# Antibody Fv variants against a gramicidin synthase carrier domain

The target is the carrier domain of linear gramicidin synthase subunit A from *Brevibacillus parabrevis*.

Target sequence: APRTELEATLAHIWGEVLGIERIGIRDNFFELGGDSIKGLQIASRLQRINWTMVINHLFLYPTIEQIAPFVTSEQ

Starting heavy (HC) and light (LC) chains, each numbered sequentially: VH: QVQLVQSGAEVKKPGASVKVSCKASGYTSTKFVMHWVRQAPGQGLEWMGRILFYIDDTKYAPRLQDRVTMTRDTSTSTVYMELSSLRSEDTAVYYCARLEPQRHLRDYWGQGTTVTVSS VL: DVVMTQSPLSLPVTLGQPASISCKSSQSSYNGNGPIIVNWFQQRPGQSPRRLIYETSNRDSGVPDRFSGSGSGTDFTLKISRVEAEDVGVYYCMQEGRSSSTFGQGTRLEIK

Structure prediction before any mutation:
């Protein structure tokens, strides 16, 4: 289960992009049917709310728990 | 800035185990990735594995995964690499390194720990 | 596991001349889940390695602009536009993967 606002936001956006109602923070993006295109869609949605997710980080750290520290807000 | 300090040199017999420590210090995020890389005398670099410090998540090189264990101690900001069933070909310098591919963040390497396996 | 093959393994270069080191991967992607990502490292004699290039083409902080990285698919290159005496050492490419990472064999750069 998400433990922070960022983890909750990531779970929501991942669910919308992957078409999955519930996303756990330990679920692997690529095992859930994610791919490069869906990763870019997630990055784009995050950018619109002022969060930056680098797609290469998603390839290396494919769960929300793993990637959350690398998703940043730049103001 | 970030500094990685490793434990001292070790001399071991075949069949023993070695545990090398790597202590991170400096004013940085506590959310980092630690890699372990070794280098046998006169040889190239060999990636051994990595640990995500913040969630205790490990990946190991397939050649080593039966013998290597990486752990961490959050209270001391220290990562450990333990290699068991030592053989002479495990004689090497062992490095810990932070290699996160982030803008404005360079790599940091420990000073290296020489492990010698001899009868 | 992705194998990284470097060439040349020994590279004598005249001071001030360019140098080029090639690294070829055994795969062009991680089973369709992203391209091969290559980092480049320098190890000067008696020192710990130092990253020069991350994510194929980005110079790390403090790395001179005479170093550049490029490549895609299976072919990756590190270039030094004008070799200086301090560039003596061994250069390694490394693919950084989800499950494991691997280094090339190294290229020893020497001043002739």
């Amino acid at each position: 289960a998400p433990r922070t606002e960022l983890e909750a936001t990531l779970a929501h956006i991942w669910g919308e992009v992957l078409g999955i109602e519930r996303i756990g923070i330990r679920d692997n993006f690529f095992e859930l049917g994610g791919d490069s295109i869906k990763g870019l869609q997630i990055a784009s949605r995050l950018q619109r709310i002022n969060w930056t997710m680098v797609i290469n980080h998603l390839f290396l750290y494919p769960t929300i728990e793993q990637i959350a520290p690398f998703v940043t807000s730049e103001q | 800035q970030v500094q990685l300090v490793q434990s001292g040199a070790e001399v071991k017999k075949p069949g023993a185990s070695v545990k090398v420590s790597c202590k991170a210090s400096g004013y940085t995020s506590t959310k980092f990735v630690m890699h372990w890389v070794r280098q046998a005398p006169g040889q190239g670099l060999e990636w051994m594995g990595r640990i995500l410090f913040y969630i205790d998540d490990t990946k190991y090189a397939p050649r080593l995964q039966d013998r290597v264990t990486m752990t961490r101690d959050t209270s001391t900001s220290t990562v450990y690499m333990e290699l068991s069933s030592l053989r002479s070909e495990d004689t090497a310098v062992y490095y810990c390194a932070r290699l996160e591919p982030q803008r404005h963040l360079r790599d940091y390497w420990g000073q290296g720990t020489t492990v010698t396996v001899s009868s | 596991d992705v194998v990284m093959t470097q060439s040349p393994l020994s590279l004598p270069v005249t001071l001030g001349q360019p140098a080029s080191i090639s690294c070829k991967s055994s795969q062009s992607s991680y089973n369709g889940n992203g391209p091969i990502i290559v980092n480049w490292f320098q190890q000067r004699p008696g020192q710990s390695p130092r990253r020069l290039i991350y994510e194929t083409s980005n110079r790390d902080s403090g790395v001179p602009d005479r170093f550049s990285g490029s490549g895609s698919g299976t072919d990756f290159t590190l270039k030094i536009s004008r070799v200086e005496a301090e560039d003596v050492g061994v250069y390694y490419c490394m693919q950084e993967g989800r499950s494991s990472s691997t280094f090339g064999q190294g290229t020893r750069l020497e001043i002739k």

All structures and binding effects are computed predictions, as none of these antibodies has been made or assayed.

## 1. LC position 35

Changing LC proline 35 to serine, in CDR-L1, is predicted to be harmless. The proline only grazes target Phe59 and the serine makes no lasting contact, so little seems to be at stake. The starting design remains the parent sequence, which is replaced only when a variant outranks it.

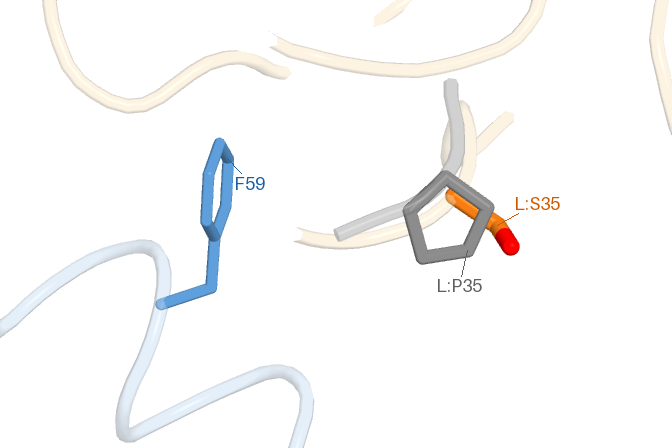
LC proline 35 (gray) to serine (orange), with target Phe59 in blue. In every panel, a dashed line is a polar contact in that particular model; the description keeps to bonds found in a majority of the models.

## 2. HC position 54, LC positions 33 and 98

This variant combines HC tyrosine 54 to isoleucine, LC asparagine 33 to glutamine and LC arginine 98 to isoleucine, and it scores below the parent sequence. HC Tyr54 normally hydrogen-bonds to the backbone of target Gln66 and covers Pro69 and Phe70. Both LC residues meet target Phe30, with Arg98 also reaching target Pro62 and the Phe59 backbone. The variant cannot be placed reliably, so its contacts are unknown.

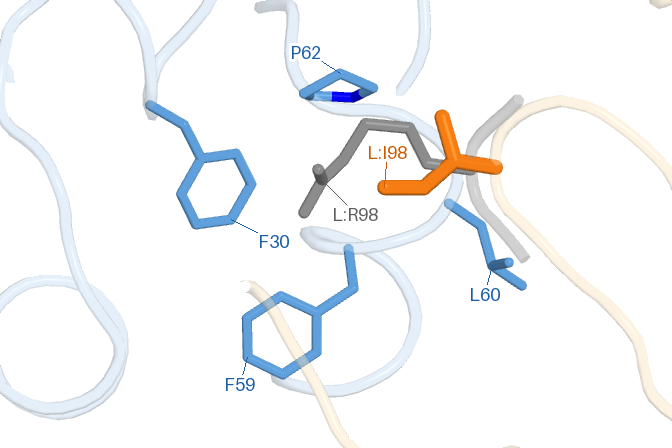
LC arginine 98 to isoleucine, with target Phe30, Phe59, Leu60 and Pro62.

## 3. HC position 33, LC positions 37 and 55

With HC valine 33 to methionine, LC isoleucine 37 to serine and LC glutamate 55 to threonine, predicted affinity is far lower. The valine rests on target Tyr61, and both LC residues contact target Asn56, the glutamate through a hydrogen bond. Shorter LC side chains may fail to reach Asn56, but no dependable model confirms this.

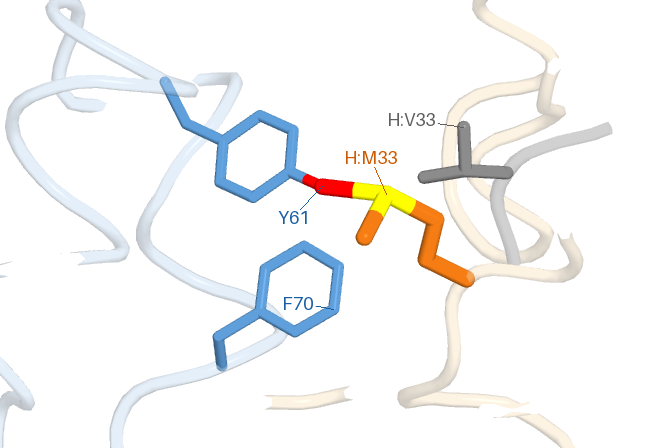
HC valine 33 to methionine, with target Tyr61 and Phe70.

## 4. LC positions 58, 96 and 100

Together, LC asparagine 58 to lysine, glutamate 96 to methionine and serine 100 to threonine leave the ranking essentially unchanged. Positions 58 and 100 stay clear of the target. LC Met96 lies against target Leu60 as the glutamate does, suggesting that this contact needs no charge.

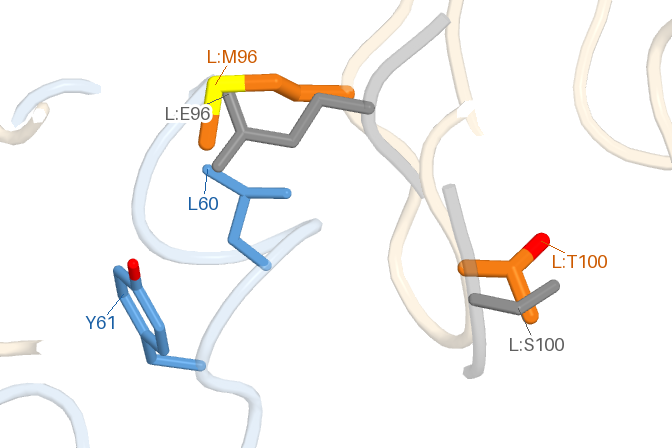
LC glutamate 96 to methionine and serine 100 to threonine, with target Leu60 and Tyr61.

## 5. LC positions 96, 97 and 100

The CDR-L3 substitutions LC glutamate 96 to glutamine, glycine 97 to serine and serine 100 to threonine rank slightly higher and enter the parent sequence. Gln96 keeps the contact with target Leu60, Ser97 brushes it as the glycine does, and Thr100 makes none. Elsewhere, HC Glu100 gains a hydrogen bond to target Tyr61, while those to target His57 and Phe59 disappear. A neutral amide may suit the nonpolar leucine better than a carboxylate, although no substitution is isolated.

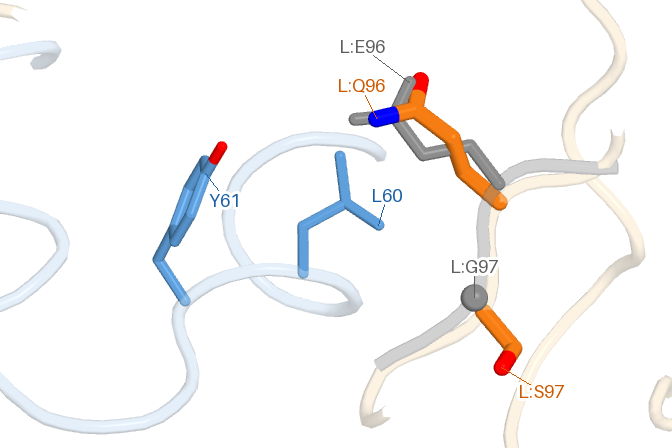
LC glutamate 96 to glutamine and glycine 97 to serine, with target Leu60 and Tyr61.

## 6. HC position 31

On its own, HC lysine 31 to glutamate in CDR-H1 is predicted to be helpful, and it is carried forward. Both side chains lie against target Pro69, so the contacts do not explain the gain. The charge reversal may act through longer-range electrostatics.

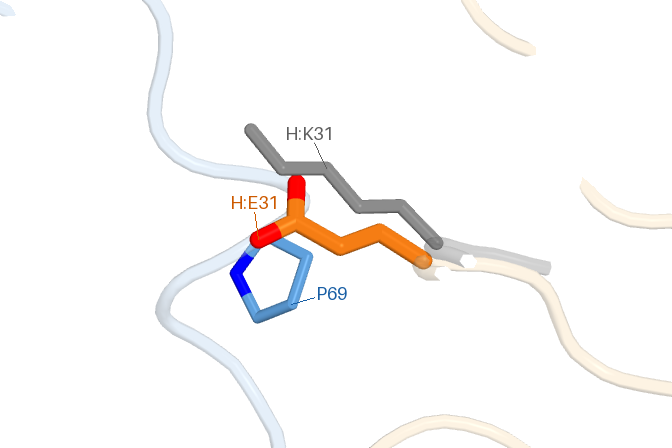
HC lysine 31 to glutamate, with target Pro69.

## 7. LC position 33

The substitution LC asparagine 33 to phenylalanine scores about level with the parent sequence and is not kept. Either residue meets target Phe30, so pairing two aromatic rings here brings no evident advantage.

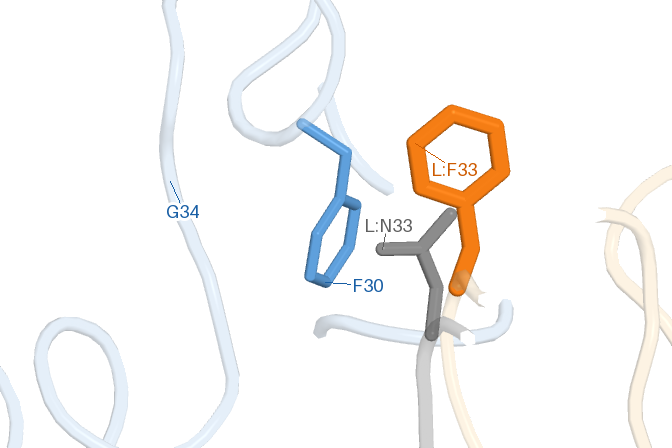
LC asparagine 33 to phenylalanine, with target Phe30 and Gly34.

## 8. LC positions 34, 35 and 96

A variant with LC glycine 34 to phenylalanine, proline 35 to isoleucine and glutamine 96 to proline ranks far lower. Phe34 turns a glancing contact into packing across target Phe30, Ser36, Ile55 and Phe59. However, LC position 35 leaves target Phe59, and LC Ile37 loses target Asn56 and Leu60. Pro96 still meets target Leu60, but its constrained backbone may distort CDR-L3.

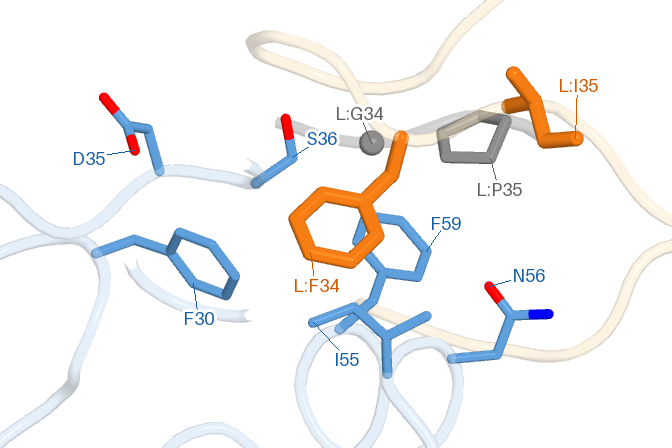
LC glycine 34 to phenylalanine and proline 35 to isoleucine, with target Phe30, Ser36, Ile55 and Phe59.

## 9. HC position 55

Predicted affinity after HC isoleucine 55 to histidine is far lower. The isoleucine, in CDR-H2, fits against target Glu65 and Gln66, whereas the variant has no reliable binding orientation. A flat, more polar ring probably cannot reproduce the fit of the branched hydrocarbon against this helix.

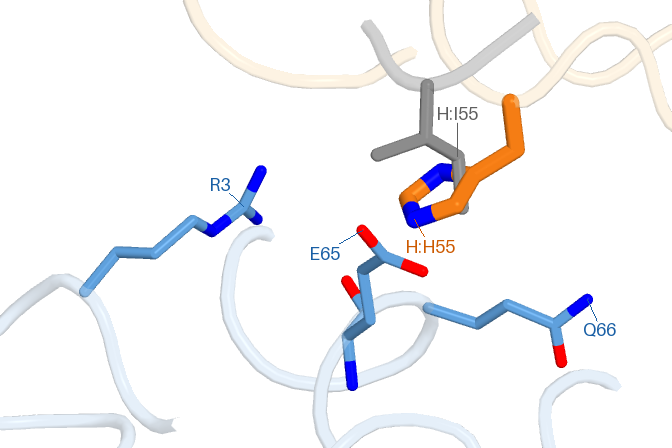
HC isoleucine 55 to histidine, with target Arg3, Glu65 and Gln66.

## 10. HC position 100, LC positions 37 and 96

Combining HC glutamate 100 to tyrosine, LC isoleucine 37 to leucine and LC glutamine 96 to lysine is predicted to be very harmful. In the parent sequence, the glutamate hydrogen-bonds to target Tyr61 and both LC residues touch target Leu60. Losing that bond or placing lysine beside the leucine could be responsible, but the new complex is too uncertain to tell.

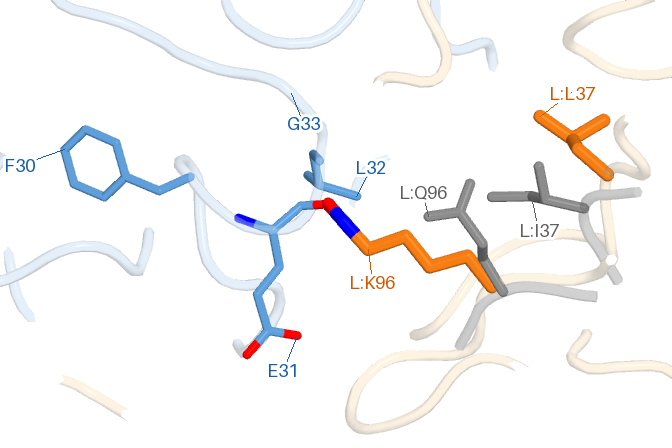
LC glutamine 96 to lysine and isoleucine 37 to leucine, with target Phe30, Glu31, Leu32 and Gly33 and the parent superposed on the new pose.

## 11. HC position 31, LC positions 34 and 37

The variant carrying HC glutamate 31 to methionine, LC glycine 34 to histidine and LC isoleucine 37 to serine scores far below the parent sequence. It gives up the favorable glutamate beside target Pro69 and shortens the side chain spanning target Asn56 and Leu60. Either could matter, though no trustworthy structure emerges.

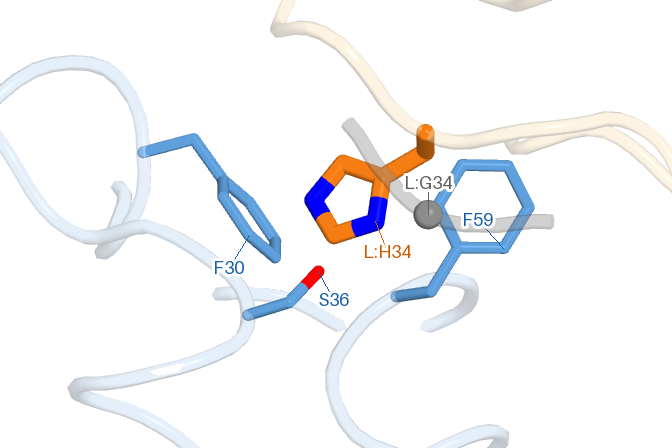
LC glycine 34 to histidine, with target Phe30, Ser36 and Phe59.

## 12. HC position 103, LC positions 35 and 97

With HC arginine 103 to leucine, LC proline 35 to lysine and LC serine 97 to leucine, the design ranks far lower. The proline sits on target Phe59, while the arginine and serine only skim target Ser73 and Leu60, respectively. A charge beside Phe59 or crowding near Leu60 is a plausible cause, but the new contacts cannot be established.

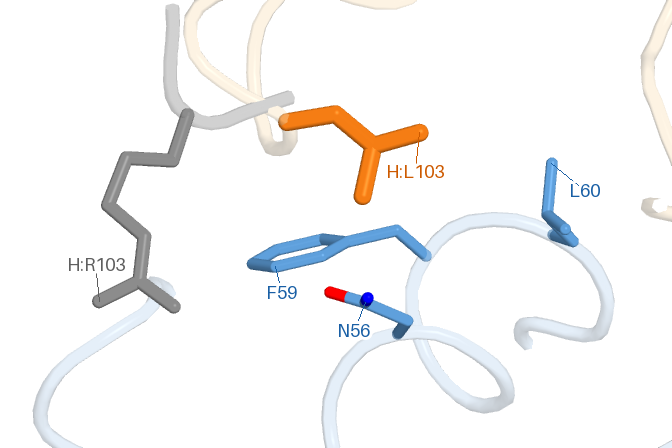
HC arginine 103 to leucine, with target Asn56, Phe59 and Leu60 and the parent superposed on the new pose.

## 13. HC position 103, LC positions 35 and 98

Joining HC arginine 103 to leucine with LC proline 35 to isoleucine and LC arginine 98 to proline is predicted to be harmless, and the parent sequence stands. HC Leu103 reaches target Phe70, LC Ile35 only grazes target Phe59, and LC position 98 exchanges target Phe30 and Leu60 for Phe59. Since Leu103 is tolerated here, the LC substitutions more likely explain variant 12.

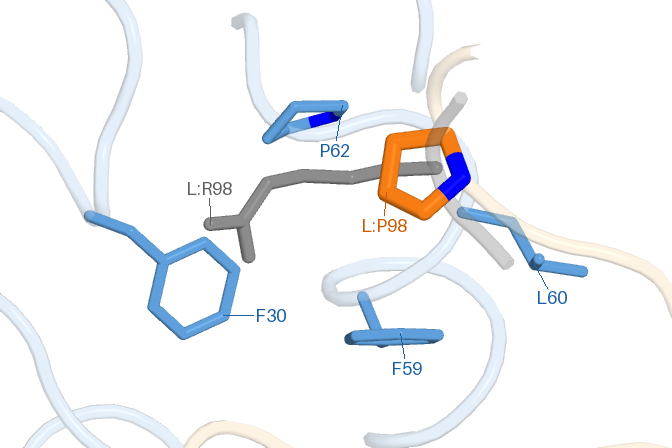
LC arginine 98 to proline, with target Phe30, Phe59, Leu60 and Pro62.

## 14. LC positions 34, 35 and 100

For LC glycine 34 to phenylalanine, proline 35 to isoleucine and threonine 100 to serine, predicted affinity is higher, and this variant becomes the parent sequence. Ile35 takes over the proline's contact with target Phe59, while Phe34 and Ser100 have no persistent target partner, leaving the gain unexplained. Variant 8 shares the first two substitutions, which points to LC Pro96 as its likely liability.

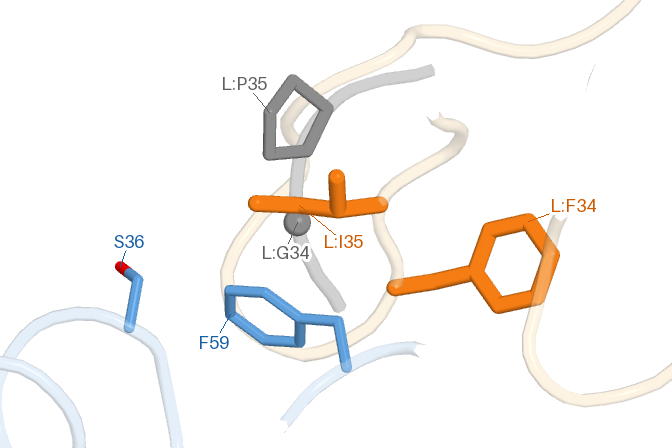
LC proline 35 to isoleucine and glycine 34 to phenylalanine, with target Ser36 and Phe59.

## 15. HC position 31, LC positions 35 and 37

The combination of HC glutamate 31 to methionine, LC isoleucine 35 to valine and LC isoleucine 37 to tyrosine scores far below the parent sequence. Contacts with target Pro69 and Phe59 persist, and the tyrosine even adds a hydrogen bond to target Asn56 and packing against Phe59. The cost may lie in what contacts do not show, such as the lost HC charge or strain around the larger ring.

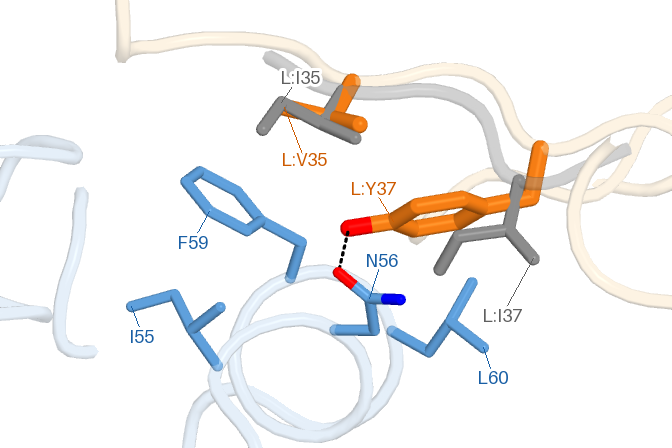
LC isoleucine 37 to tyrosine and isoleucine 35 to valine, with target Ile55, Asn56, Phe59 and Leu60.

## 16. LC position 98

Taken alone, LC arginine 98 to proline leaves predicted affinity about the same and is not adopted. The arginine spans target Phe30, Leu60 and Pro62, whereas the proline meets Phe59. LC Phe34 settles onto target Phe30, Ser36 and Phe59 as LC Ile35 withdraws, so gains and losses may cancel.

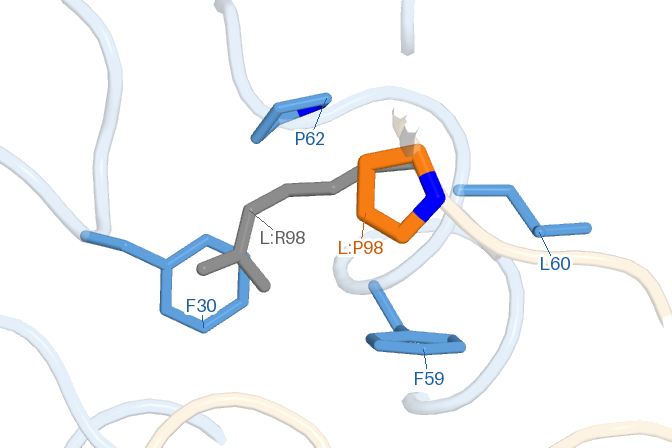
LC arginine 98 to proline, with target Phe30, Phe59, Leu60 and Pro62.

## 17. HC position 54, LC positions 55 and 96

Introducing HC tyrosine 54 to asparagine, LC glutamate 55 to glutamine and LC glutamine 96 to tryptophan is predicted to be strongly harmful. The tyrosine engages target Gln66 and Pro69, while the LC residues lightly touch target Asn56 and Leu60. Loss of the tyrosine ring or the bulk of tryptophan may be responsible, but the modelled placement is unreliable.

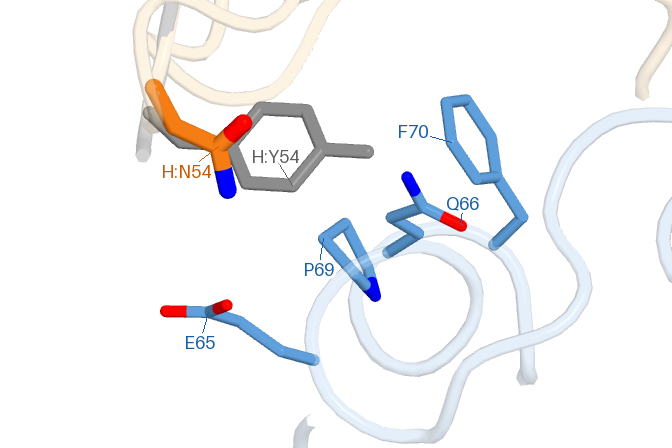
HC tyrosine 54 to asparagine, with target Glu65, Gln66, Pro69 and Phe70.

## 18. HC positions 54 and 55, LC position 32

This variant, with HC tyrosine 54 to serine, HC isoleucine 55 to threonine and LC glycine 32 to lysine, ranks lower. The smaller HC residues lose target Gln66 and scarcely reach Pro69 and Glu65. LC Lys32 preserves the main-chain hydrogen bond with target Ser36 and adds contact with target Ile37, apparently without compensating.

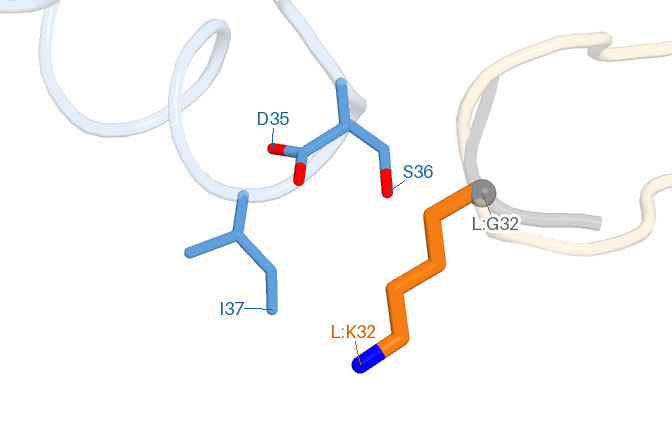
LC glycine 32 to lysine, with target Asp35, Ser36 and Ile37.

## 19. HC position 102

In CDR-H3, HC glutamine 102 to arginine scores below the parent sequence. The glutamine has no stable contact, whereas the arginine hydrogen-bonds to the backbone of target Pro69 and lies against Phe70. HC Glu100 meanwhile loses its packing with target Tyr61. That loss, or the cost of desolvating a charge, may outweigh the additions.

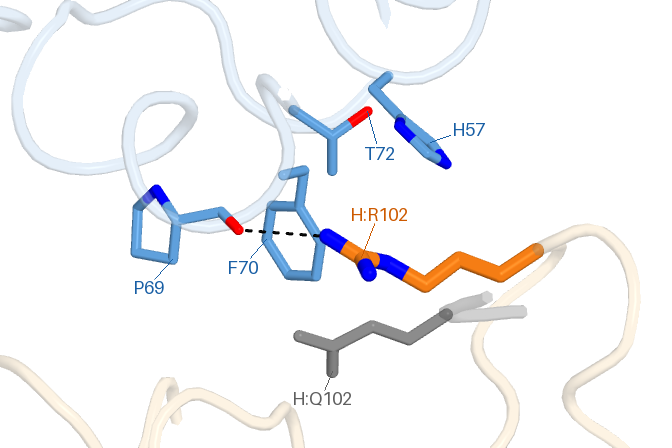
HC glutamine 102 to arginine, with target His57, Pro69, Phe70 and Thr72 and the parent superposed on the new pose.

## Final design and target preferences

Variant 14 is the best design and ranks far higher than the start, with moderate confidence in its predicted interface. It differs from the start by HC Glu31 and LC Phe34, Ile35, Gln96 and Ser97.

Final sequence: VH: QVQLVQSGAEVKKPGASVKVSCKASGYTSTEFVMHWVRQAPGQGLEWMGRILFYIDDTKYAPRLQDRVTMTRDTSTSTVYMELSSLRSEDTAVYYCARLEPQRHLRDYWGQGTTVTVSS VL: DVVMTQSPLSLPVTLGQPASISCKSSQSSYNGNFIIIVNWFQQRPGQSPRRLIYETSNRDSGVPDRFSGSGSGTDFTLKISRVEAEDVGVYYCMQQSRSSSTFGQGTRLEIK

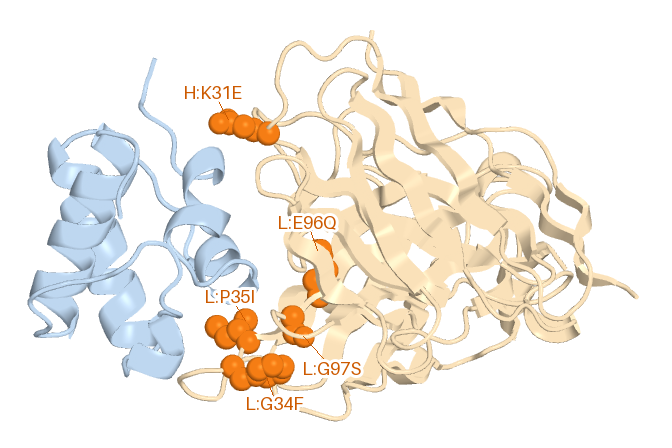
The final complex, with the target pale blue, the binder pale orange and side chains that differ from the start as orange spheres.

The predictions favor large side chains against the target helix bearing Glu65, Gln66 and Pro69: aromatic HC Tyr54 and branched, nonpolar HC Ile55, although only the latter is examined alone. HC Leu52 and Asp57 add packing and a hydrogen bond at target Gln66, and HC Glu100 hydrogen-bonds to target Tyr61. Glutamate is preferred to lysine at HC 31.

Around target Phe30, Asn56, Phe59 and Leu60, the favored design has isoleucine at LC 35 and 37, while the LC Gly32 backbone pairs with target Ser36. Every variant replacing LC Ile37 ranks far lower, though each carries other substitutions. LC 33 tolerates phenylalanine, LC 98 proline, and LC 96 glutamate, glutamine or methionine.

The predictions argue against histidine at HC 55 and arginine at HC 102 and, less directly, against smaller residues at HC 54, methionine at HC 31, and proline, lysine or tryptophan at LC 96. Added contacts alone are a poor guide to predicted affinity on this surface.